# A helical minibinder against a RelE/ParE family toxin

The surface covered by the binder belongs to a RelE/ParE family toxin from a type II toxin-antitoxin system of Eubacteriales. It takes in a helix bearing charged, aliphatic and aromatic side chains, the proline-containing stretch that follows, and the toxin's C-terminal end. The binder is a helical protein of 70 residues.

Target sequence: MKILYTYHDLGGDAIKQFLQTLHPKQQERLLWFITMLLLPRDTIGKPPVKHFQMDRYRRLFELRDKYKTTLSRVIFTYDSKGNVIILEAFIKNHKRKTDAALETALAKLRRIEHDPAQFLLKIDTPDLVKQIV

Starting binder sequence: NKKLAELWEQLADANPAEVLGLVKQIVAERARDSGKDGKAVNERKIKELAAPKLEFNKIKDEVKAQGLSN

Backbone model:
């Protein structure tokens, strides 16, 4: 079974605080989509998951959800074992928001690679669900 | 694929009774989109794709039964 990780530092983590800012229904939908990512990679794909093709961002994927008018985005990557690492989450309100998020995600990924003990946090999916319900 | 997008949105909002039916349609639509139309439905793939939604609902019910809430 694949493991869920998030980027984490002293200011918080990439996903838990973001989820708390959303309408409860969208929290539930995104959390479910996140659990789907733990299945084998070819199980979930387009249209909910985008893989960036530009060389700079080839390691990055975007989970996408729309609830009413709110466009939620979660940037993540896979490690060498196929585990999921969440790097950034945001509301997309104009086109350039994604570019900034991708750069932030790359910076976070570099921090994880240099010091995973400080910047990589394992998420227990049942615990995350309990936070929302 | 427009149909596939609609099915994923419906699955995101599905109640427990709807989950298996929607997953079955997604598996069939992926097969059609990839040119494998007419092959038998893969019951293992259906169960694997449905399991996270069913597990999520189970955890929600357990939390409510314990009186824990946001």
């Amino acid at each position: 079974m694949k493991i869920l990780y998030t980027y984490h530092d002293l200011g918080g983590d990439a996903i838990k605080q973001f989820l708390q800012t959303l309408h409860p229904k969208q929290q539930e939908r995104l959390l479910w989509f996140i659990t789907m990512l733990l299945l084998p990679r070819d199980t979930i794909g387009k249209p909910p998951v985008k893989h960036f093709q530009m060389d700079r961002y080839r390691r990055l994927f975007e989970l996408r959800d729309k609830y009413k008018t709110t466009l939620s985005r979660v940037i993540f990557t896979y490690d060498s074992k196929g585990n999921v690492i969440i790097l950034e989450a945001f509301i997309k309100n104009h086109k350039r928001k994604t570019d900034a998020a991708l750069e932030t995600a790359l910076a976070k990924l570099r921090r994880i690679e240099h010091d995973p003990a400080q910047f990589l946090l394992k998420i227990d999916t049942p615990d995350l669900v309990k936070q929302i319900v | 694929n427009k149909k596939l997008a609609e099915l994923w949105e419906q699955l995101a909002d599905a109640n427990p009774a709807e989950v298996l039916g929607l997953v079955k349609q997604i598996v069939a639509e992926r097969a059609r989109d990839s040119g494998k139309d007419g092959k038998a439905v893969n019951e293992r793939k259906i169960k694997e794709l449905a399991a996270p939604k069913l597990e999520f609902n189970k955890i929600k019910d357990e939390v409510k039964a314990q009186g824990l809430s946001n």

Every structure and every shift in binding described here is computed, and none has been checked by measurement. Each mutant is made from the incumbent, the best design so far, and compared with it.

## Mutant 1: D13Y

Binder Asp13, in helix 1, becomes tyrosine. Its original contacts are unknown, since the starting design cannot be placed reliably on the toxin. Swap in D13Y and the design ends up a weaker predicted binder. Its placement is also uncertain, so no contact explains the decline, and the starting design stays.

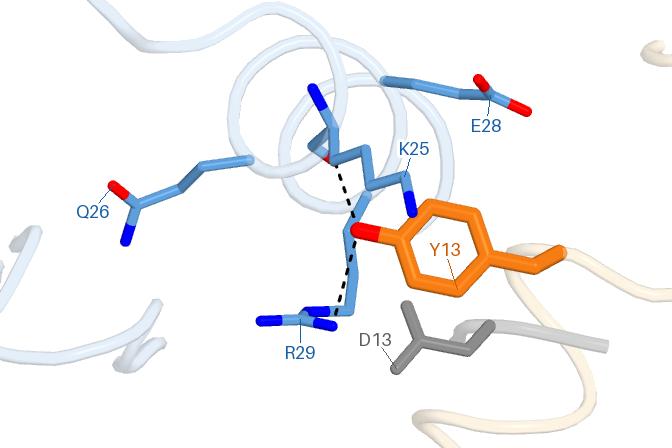
D13Y with target Lys25, Gln26, Glu28 and Arg29; close-ups show the old side chain in gray, the new one in orange and target residues in blue. Each close-up shows one of several predicted models, with close polar atoms joined by dashes; some don't hold up in repeat predictions, and the text doesn't count them.

## Mutant 2: K53E

This replacement reverses the charge of binder Lys53, in helix 3, whose partners are likewise unknown. Upon K53E, the complex is predicted to form less readily. The mutant yields no trustworthy structure from which to infer a cause, and lysine is retained.

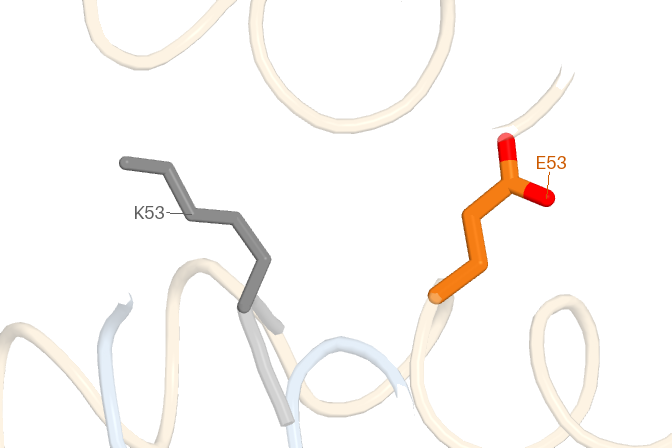
K53E, with the old binder superimposed on the new pose and no target residue near enough to draw.

## Mutant 3: F56Y and N70Q

Binder Phe56, in helix 3, gains a hydroxyl, while Asn70, in the terminal loop, lengthens to glutamine. Neither has assignable contacts beforehand. What the pair does to predicted binding is leave it about as is. The binding geometry remains unresolved, and neither replacement is kept.

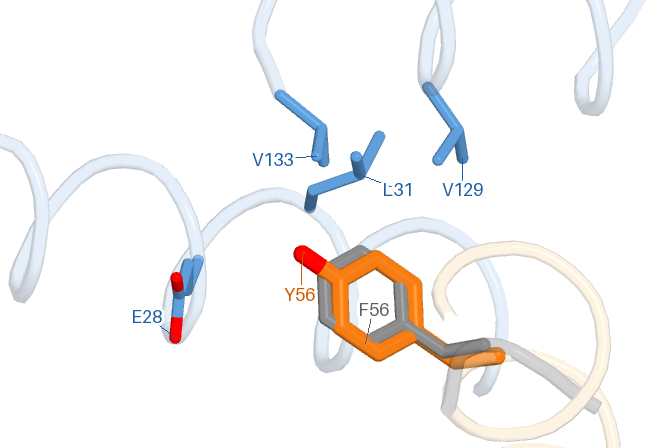
F56Y with target Glu28, Leu31, Val129 and Val133.

## Mutant 4: D13E and R30K

These replacements preserve charge at binder Asp13 in helix 1 and Arg30 in helix 2, both still without known partners. Carrying them, the binder is expected to attach about as firmly as the incumbent.

The mutant can nevertheless be placed: its Glu13 forms salt bridges with target Lys25 and Arg29, and its Lys30 hydrogen-bonds to the backbone of target Thr43. Plausible contacts alone do not establish an improvement, and the starting design remains the incumbent.

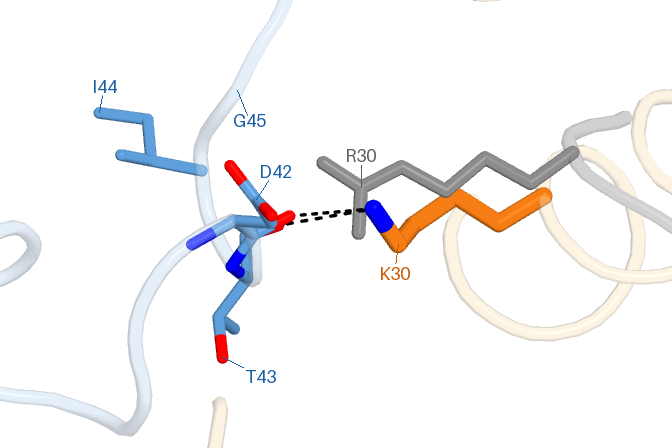
R30K with target Asp42, Thr43, Ile44 and Gly45.

## Mutant 5: P52L

Leucine replaces binder Pro52, which sits within helix 3 and has no reliably modelled contacts. Swap in P52L and the design ends up a far stronger predicted binder, becoming the incumbent.

Leu52 lies against target Met1, Trp32, Thr35, Met36 and Leu39. Proline lacks the amide hydrogen needed for helical hydrogen bonding, whereas leucine favors helices. The replacement probably both steadies helix 3 and fills a largely nonpolar patch.

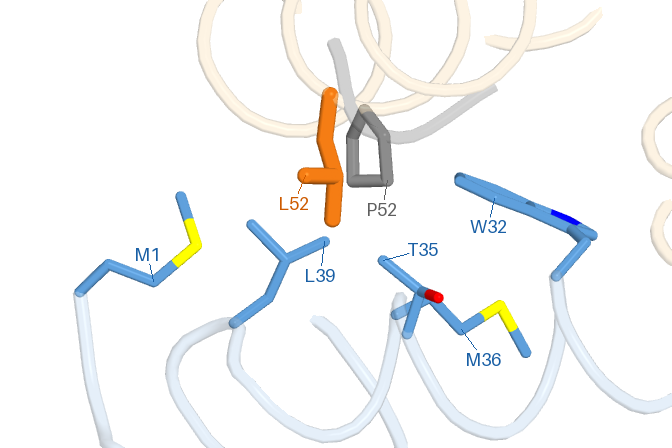
P52L with target Met1, Trp32, Thr35, Met36 and Leu39.

## Mutant 6: W8Y

Tyrosine replaces binder Trp8, in helix 1, which rests on target Met36, Ile44, Pro47 and Pro48 and hydrogen-bonds to the Pro47 backbone. Upon W8Y, the complex is predicted to form far less readily, so tryptophan stays.

The mutant has no dependable placement. In this background, the smaller ring may be unable to reproduce the indole's combination of packing and hydrogen bonding.

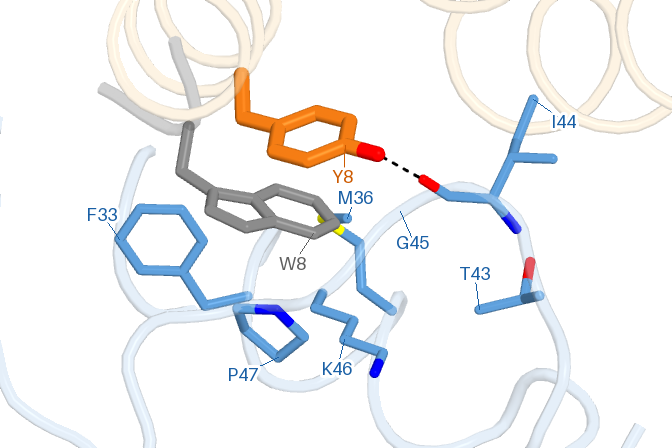
W8Y with target Phe33, Met36 and Thr43 through Pro47.

## Mutant 7: E48Y

Binder Glu48, in helix 3, only grazes target Leu39, Pro40 and Thr43, and here becomes tyrosine. What E48Y does to predicted binding is weaken it greatly, and the incumbent stands.

The new contacts cannot be assigned, and the faint old ones do not explain so large a loss. An aromatic ring may simply be too bulky here.

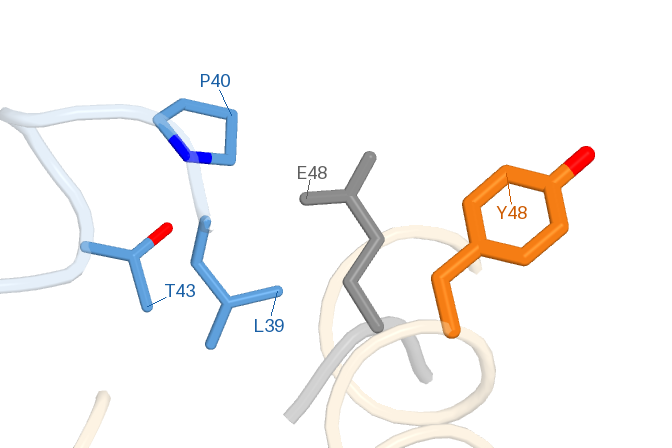
E48Y superimposed on the earlier pose, with target Leu39, Pro40 and Thr43.

## Mutant 8: L52I

Binder Leu52, seated on target Met1, Trp32, Thr35, Met36 and Leu39, is exchanged for its isomer. Carrying L52I, the binder is expected to attach far less firmly, so leucine is retained.

Ile52 keeps target Met1, Trp32 and Leu39 but loses Thr35 and Met36. New packing of binder Arg30 on target Gly45, and binder Phe56 on target Val129, does not compensate. Branching nearer the backbone probably fits this patch poorly, suggesting that shape matters as well as hydrophobicity.

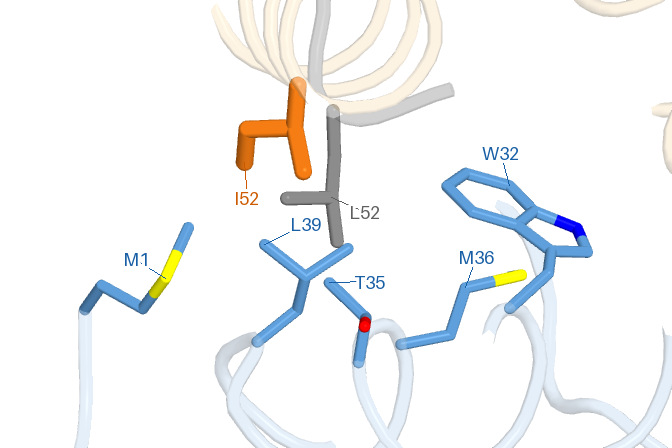
L52I with target Met1, Trp32, Thr35, Met36 and Leu39.

## Mutant 9: R30S

Serine replaces binder Arg30, which reaches from helix 2 to hydrogen-bond with the backbone of target Thr43. Swap in R30S and the design ends up a far weaker predicted binder; the incumbent stays.

Ser30 merely brushes target Gly45 and is probably too short to make the bond. Elsewhere, the binder gains packing on target Ile44 and Gly45, but its Leu4 and Ala5 leave target Pro47, and its Trp8 loses the hydrogen bond there.

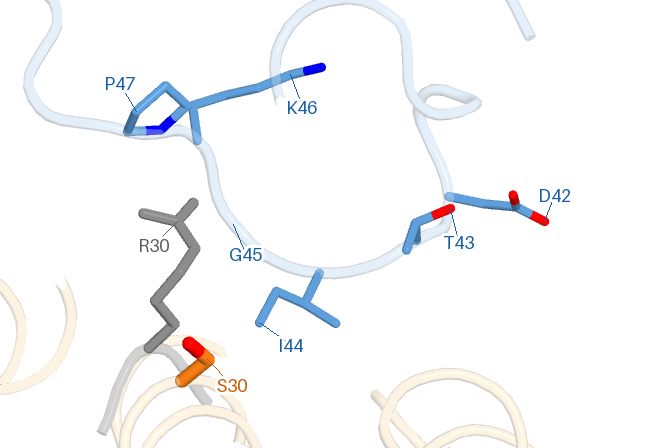
R30S with target Asp42 through Pro47.

## Mutant 10: A12M and K45A

Binder Ala12, in helix 1 against target Phe33, grows to methionine. Binder Lys45, in helix 3, which lies along target Asp42 and Thr43 and hydrogen-bonds to the Asp42 backbone, shrinks to alanine. Upon these replacements, the complex is predicted to form far less readily, and both are dropped.

No reliable structure emerges. Crowding at binder position 12, loss of the lysine's contacts, or both could be responsible.

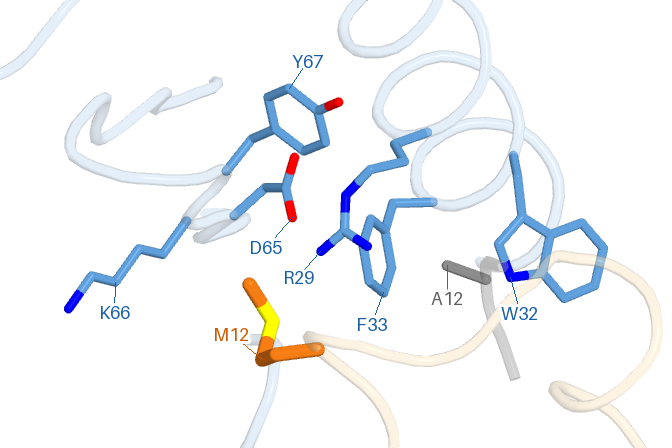
A12M superimposed on the earlier pose, with target Arg29, Trp32, Phe33 and Asp65 through Tyr67.

## Mutant 11: E9Q and V63E

Binder Glu9, in helix 1, skims target Arg29 and Lys66 and becomes glutamine. Binder Val63, in helix 3 against target Val129, Lys130 and Val133, becomes glutamate. What the pair does to predicted binding is weaken it greatly, so neither is kept.

Gln9 hydrogen-bonds to target Arg29 and Asp65, while Glu63 retains only target Lys130. Binder Trp8 shifts its hydrogen bond from target Pro47 to Lys46, and binder Leu4 and Ala5 lose their packing on that proline. Placing charge beside the target's valines may be costly, as may removing it near the arginine; the effects cannot be separated.

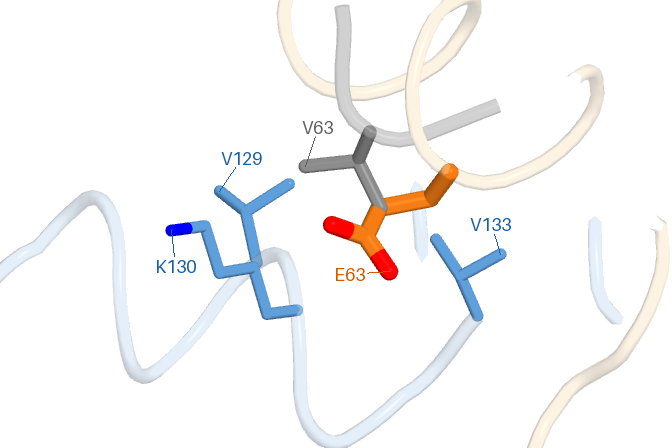
V63E with target Val129, Lys130 and Val133.

## Mutant 12: K53M and V63D

In binder helix 3, methionine replaces Lys53, which leans on target Trp32, and aspartate replaces Val63, which meets target Val129, Lys130 and Val133. Carrying both, the binder is expected to attach far less firmly, leaving the incumbent unchanged.

The mutant cannot be positioned with confidence. As with V63E, a carboxylate may suit the nonpolar surroundings poorly, although K53M could also account for the loss.

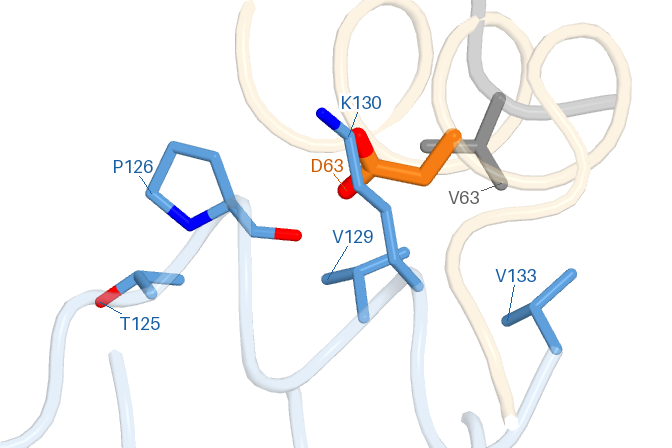
V63D superimposed on the earlier pose, with target Thr125, Pro126, Val129, Lys130 and Val133.

## Mutant 13: F56L

Leucine replaces binder Phe56, whose ring extends from helix 3 onto target Leu31, Trp32 and Thr35. Swap in F56L and the design ends up a far weaker predicted binder, so phenylalanine stays.

The leucine's contacts are uncertain. Although still hydrophobic, it probably lacks the reach and flat face needed to cover this part of the target helix.

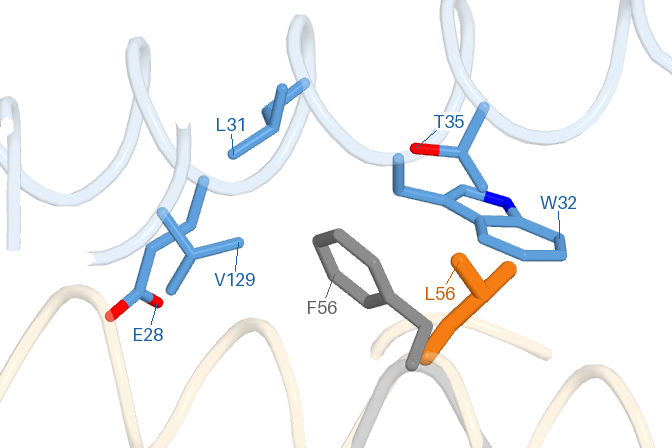
F56L superimposed on the earlier pose, with target Glu28, Leu31, Trp32, Thr35 and Val129.

## Mutant 14: R30Q and V63A

Binder Arg30, hydrogen-bonded to the target's Thr43 backbone, becomes glutamine. Binder Val63, against target Val129, Lys130 and Val133, becomes alanine. Upon these replacements, the complex is predicted to form more readily, and both join P52L in the incumbent.

Gln30 preserves the backbone bond, suggesting that reach and a donor group matter more than charge. Ala63 keeps target Lys130 and Val133, while binder Phe56 picks up target Val129 and binder Trp8 leaves target Ile44. Neither replacement can be credited alone.

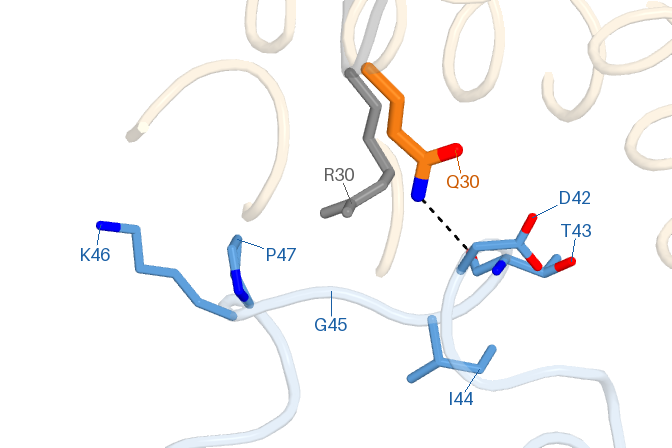
R30Q with target Asp42 through Pro47.

## Mutant 15: W8Y

Tyrosine replaces binder Trp8, which now rests on target Met36, Pro47 and Pro48 and hydrogen-bonds to the Pro47 backbone. What W8Y does to predicted binding here is weaken it, and tryptophan is retained.

Tyr8 contacts target Met36, Gly45, Lys46 and Pro47, hydrogen-bonding to the Gly45 and Lys46 backbones. The binder gains packing on target Trp32 and Met1, but its Leu4 and Ala5 leave target Pro47 and its Gln30 releases target Thr43. Accommodating tyrosine seems to cost more than it returns.

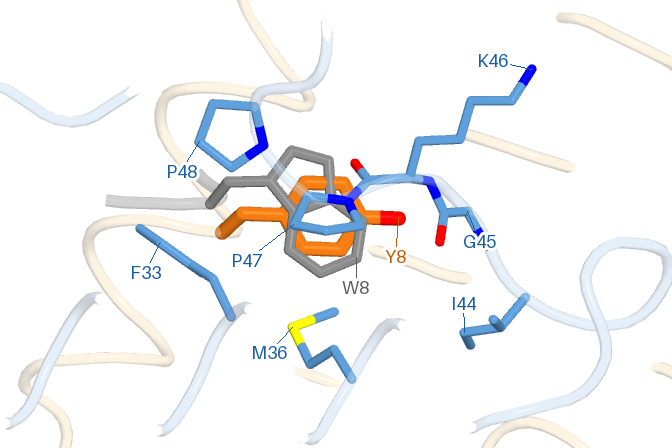
W8Y with target Phe33, Met36 and Ile44 through Pro48.

## Mutant 16: E9D

Binder Glu9, which in the incumbent forms a salt bridge with target Arg29, shortens to aspartate. Carrying E9D, the binder is expected to attach more firmly, and this mutant becomes the incumbent.

Asp9 keeps the salt bridge and adds a backbone hydrogen bond to target Arg29, against which binder Ala12 now also packs. The shorter acid may let helix 1 settle more snugly, outweighing the nearby like charge of target Asp65.

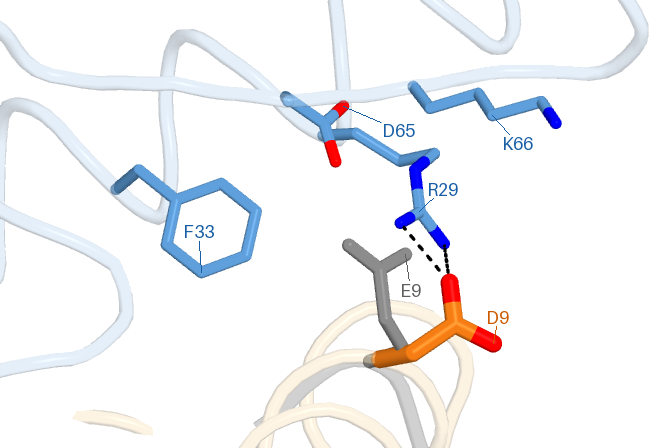
E9D with target Arg29, Phe33, Asp65 and Lys66.

## Mutant 17: W8Y

Tyrosine replaces binder Trp8, now next to Asp9 and still touching target Met36, Pro47 and Pro48, with a hydrogen bond to the Pro47 backbone. Swap in W8Y and the design is predicted to bind much like the incumbent, which stays.

Tyr8 keeps those packing partners and bonds instead to the backbone of target Ile44. Among other shifts, binder Glu48 gains a hydrogen bond to target Thr43, binder Leu49 takes over target Met36 from binder Leu52, and binder Leu4 leaves target Pro47. Gains and losses apparently balance, so the cost of tyrosine seems to depend on the surrounding sequence.

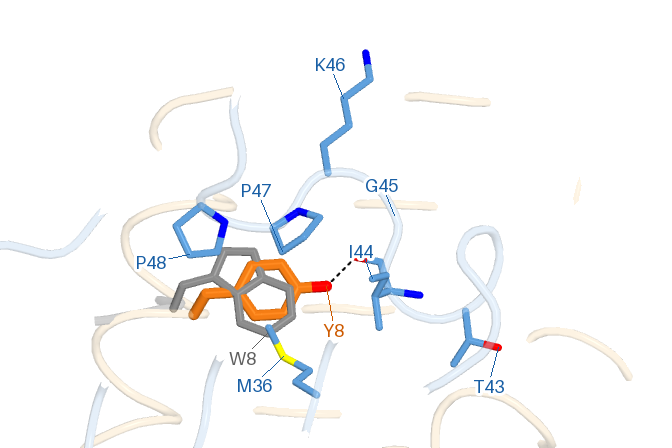
W8Y with target Met36 and Thr43 through Pro48.

## The resulting design

The best design overall is mutant 16, which carries E9D, R30Q, P52L and V63A and is predicted to bind far better than the start.

Final binder sequence: NKKLAELWDQLADANPAEVLGLVKQIVAEQARDSGKDGKAVNERKIKELAALKLEFNKIKDEAKAQGLSN

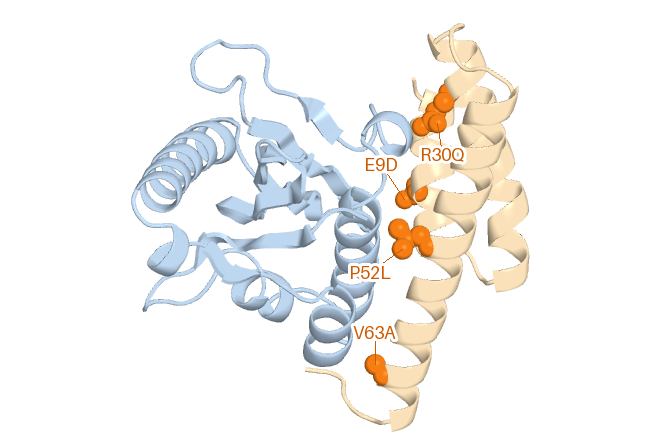
The whole final complex, with the target pale blue, the binder pale orange and side chains that differ from the start as orange spheres.

## What this target wants from a binder

The predictions favor a nonpolar core around target Trp32, covered by binder Leu11, Leu49, Leu52, Lys53 and Phe56. The clearest preferences are leucine at binder position 52 and an aromatic ring at 56. Toward the toxin's C-terminus, binder Ile59 and Ala63 extend the packing, and a small, uncharged residue appears suitable at 63, although that position only ever changes alongside another.

Along target Asp42 through Pro48, the predictions favor side chains that donate hydrogen bonds to the backbone. Binder position 30 calls for a donor with enough reach, such as glutamine, and binder Lys45 supplies a similar bond. Tryptophan is the dependable choice at binder position 8, where tyrosine matches it in only one background.

Complementary charges surround the modelled core. Binder Asp9, preferred over glutamate, pairs with target Arg29, and binder Asp13 with target Lys25 and Arg29. Binder Arg44 and Lys64 meet target Asp42 and Glu28, respectively.

In the binder, the predictions argue against proline or isoleucine at 52, leucine at 56, serine at 30, tyrosine at 13 or 48, and glutamate at 53. On the less certain evidence of paired replacements, they also discourage an acid at 63 and the combination of methionine at 12 with alanine at 45.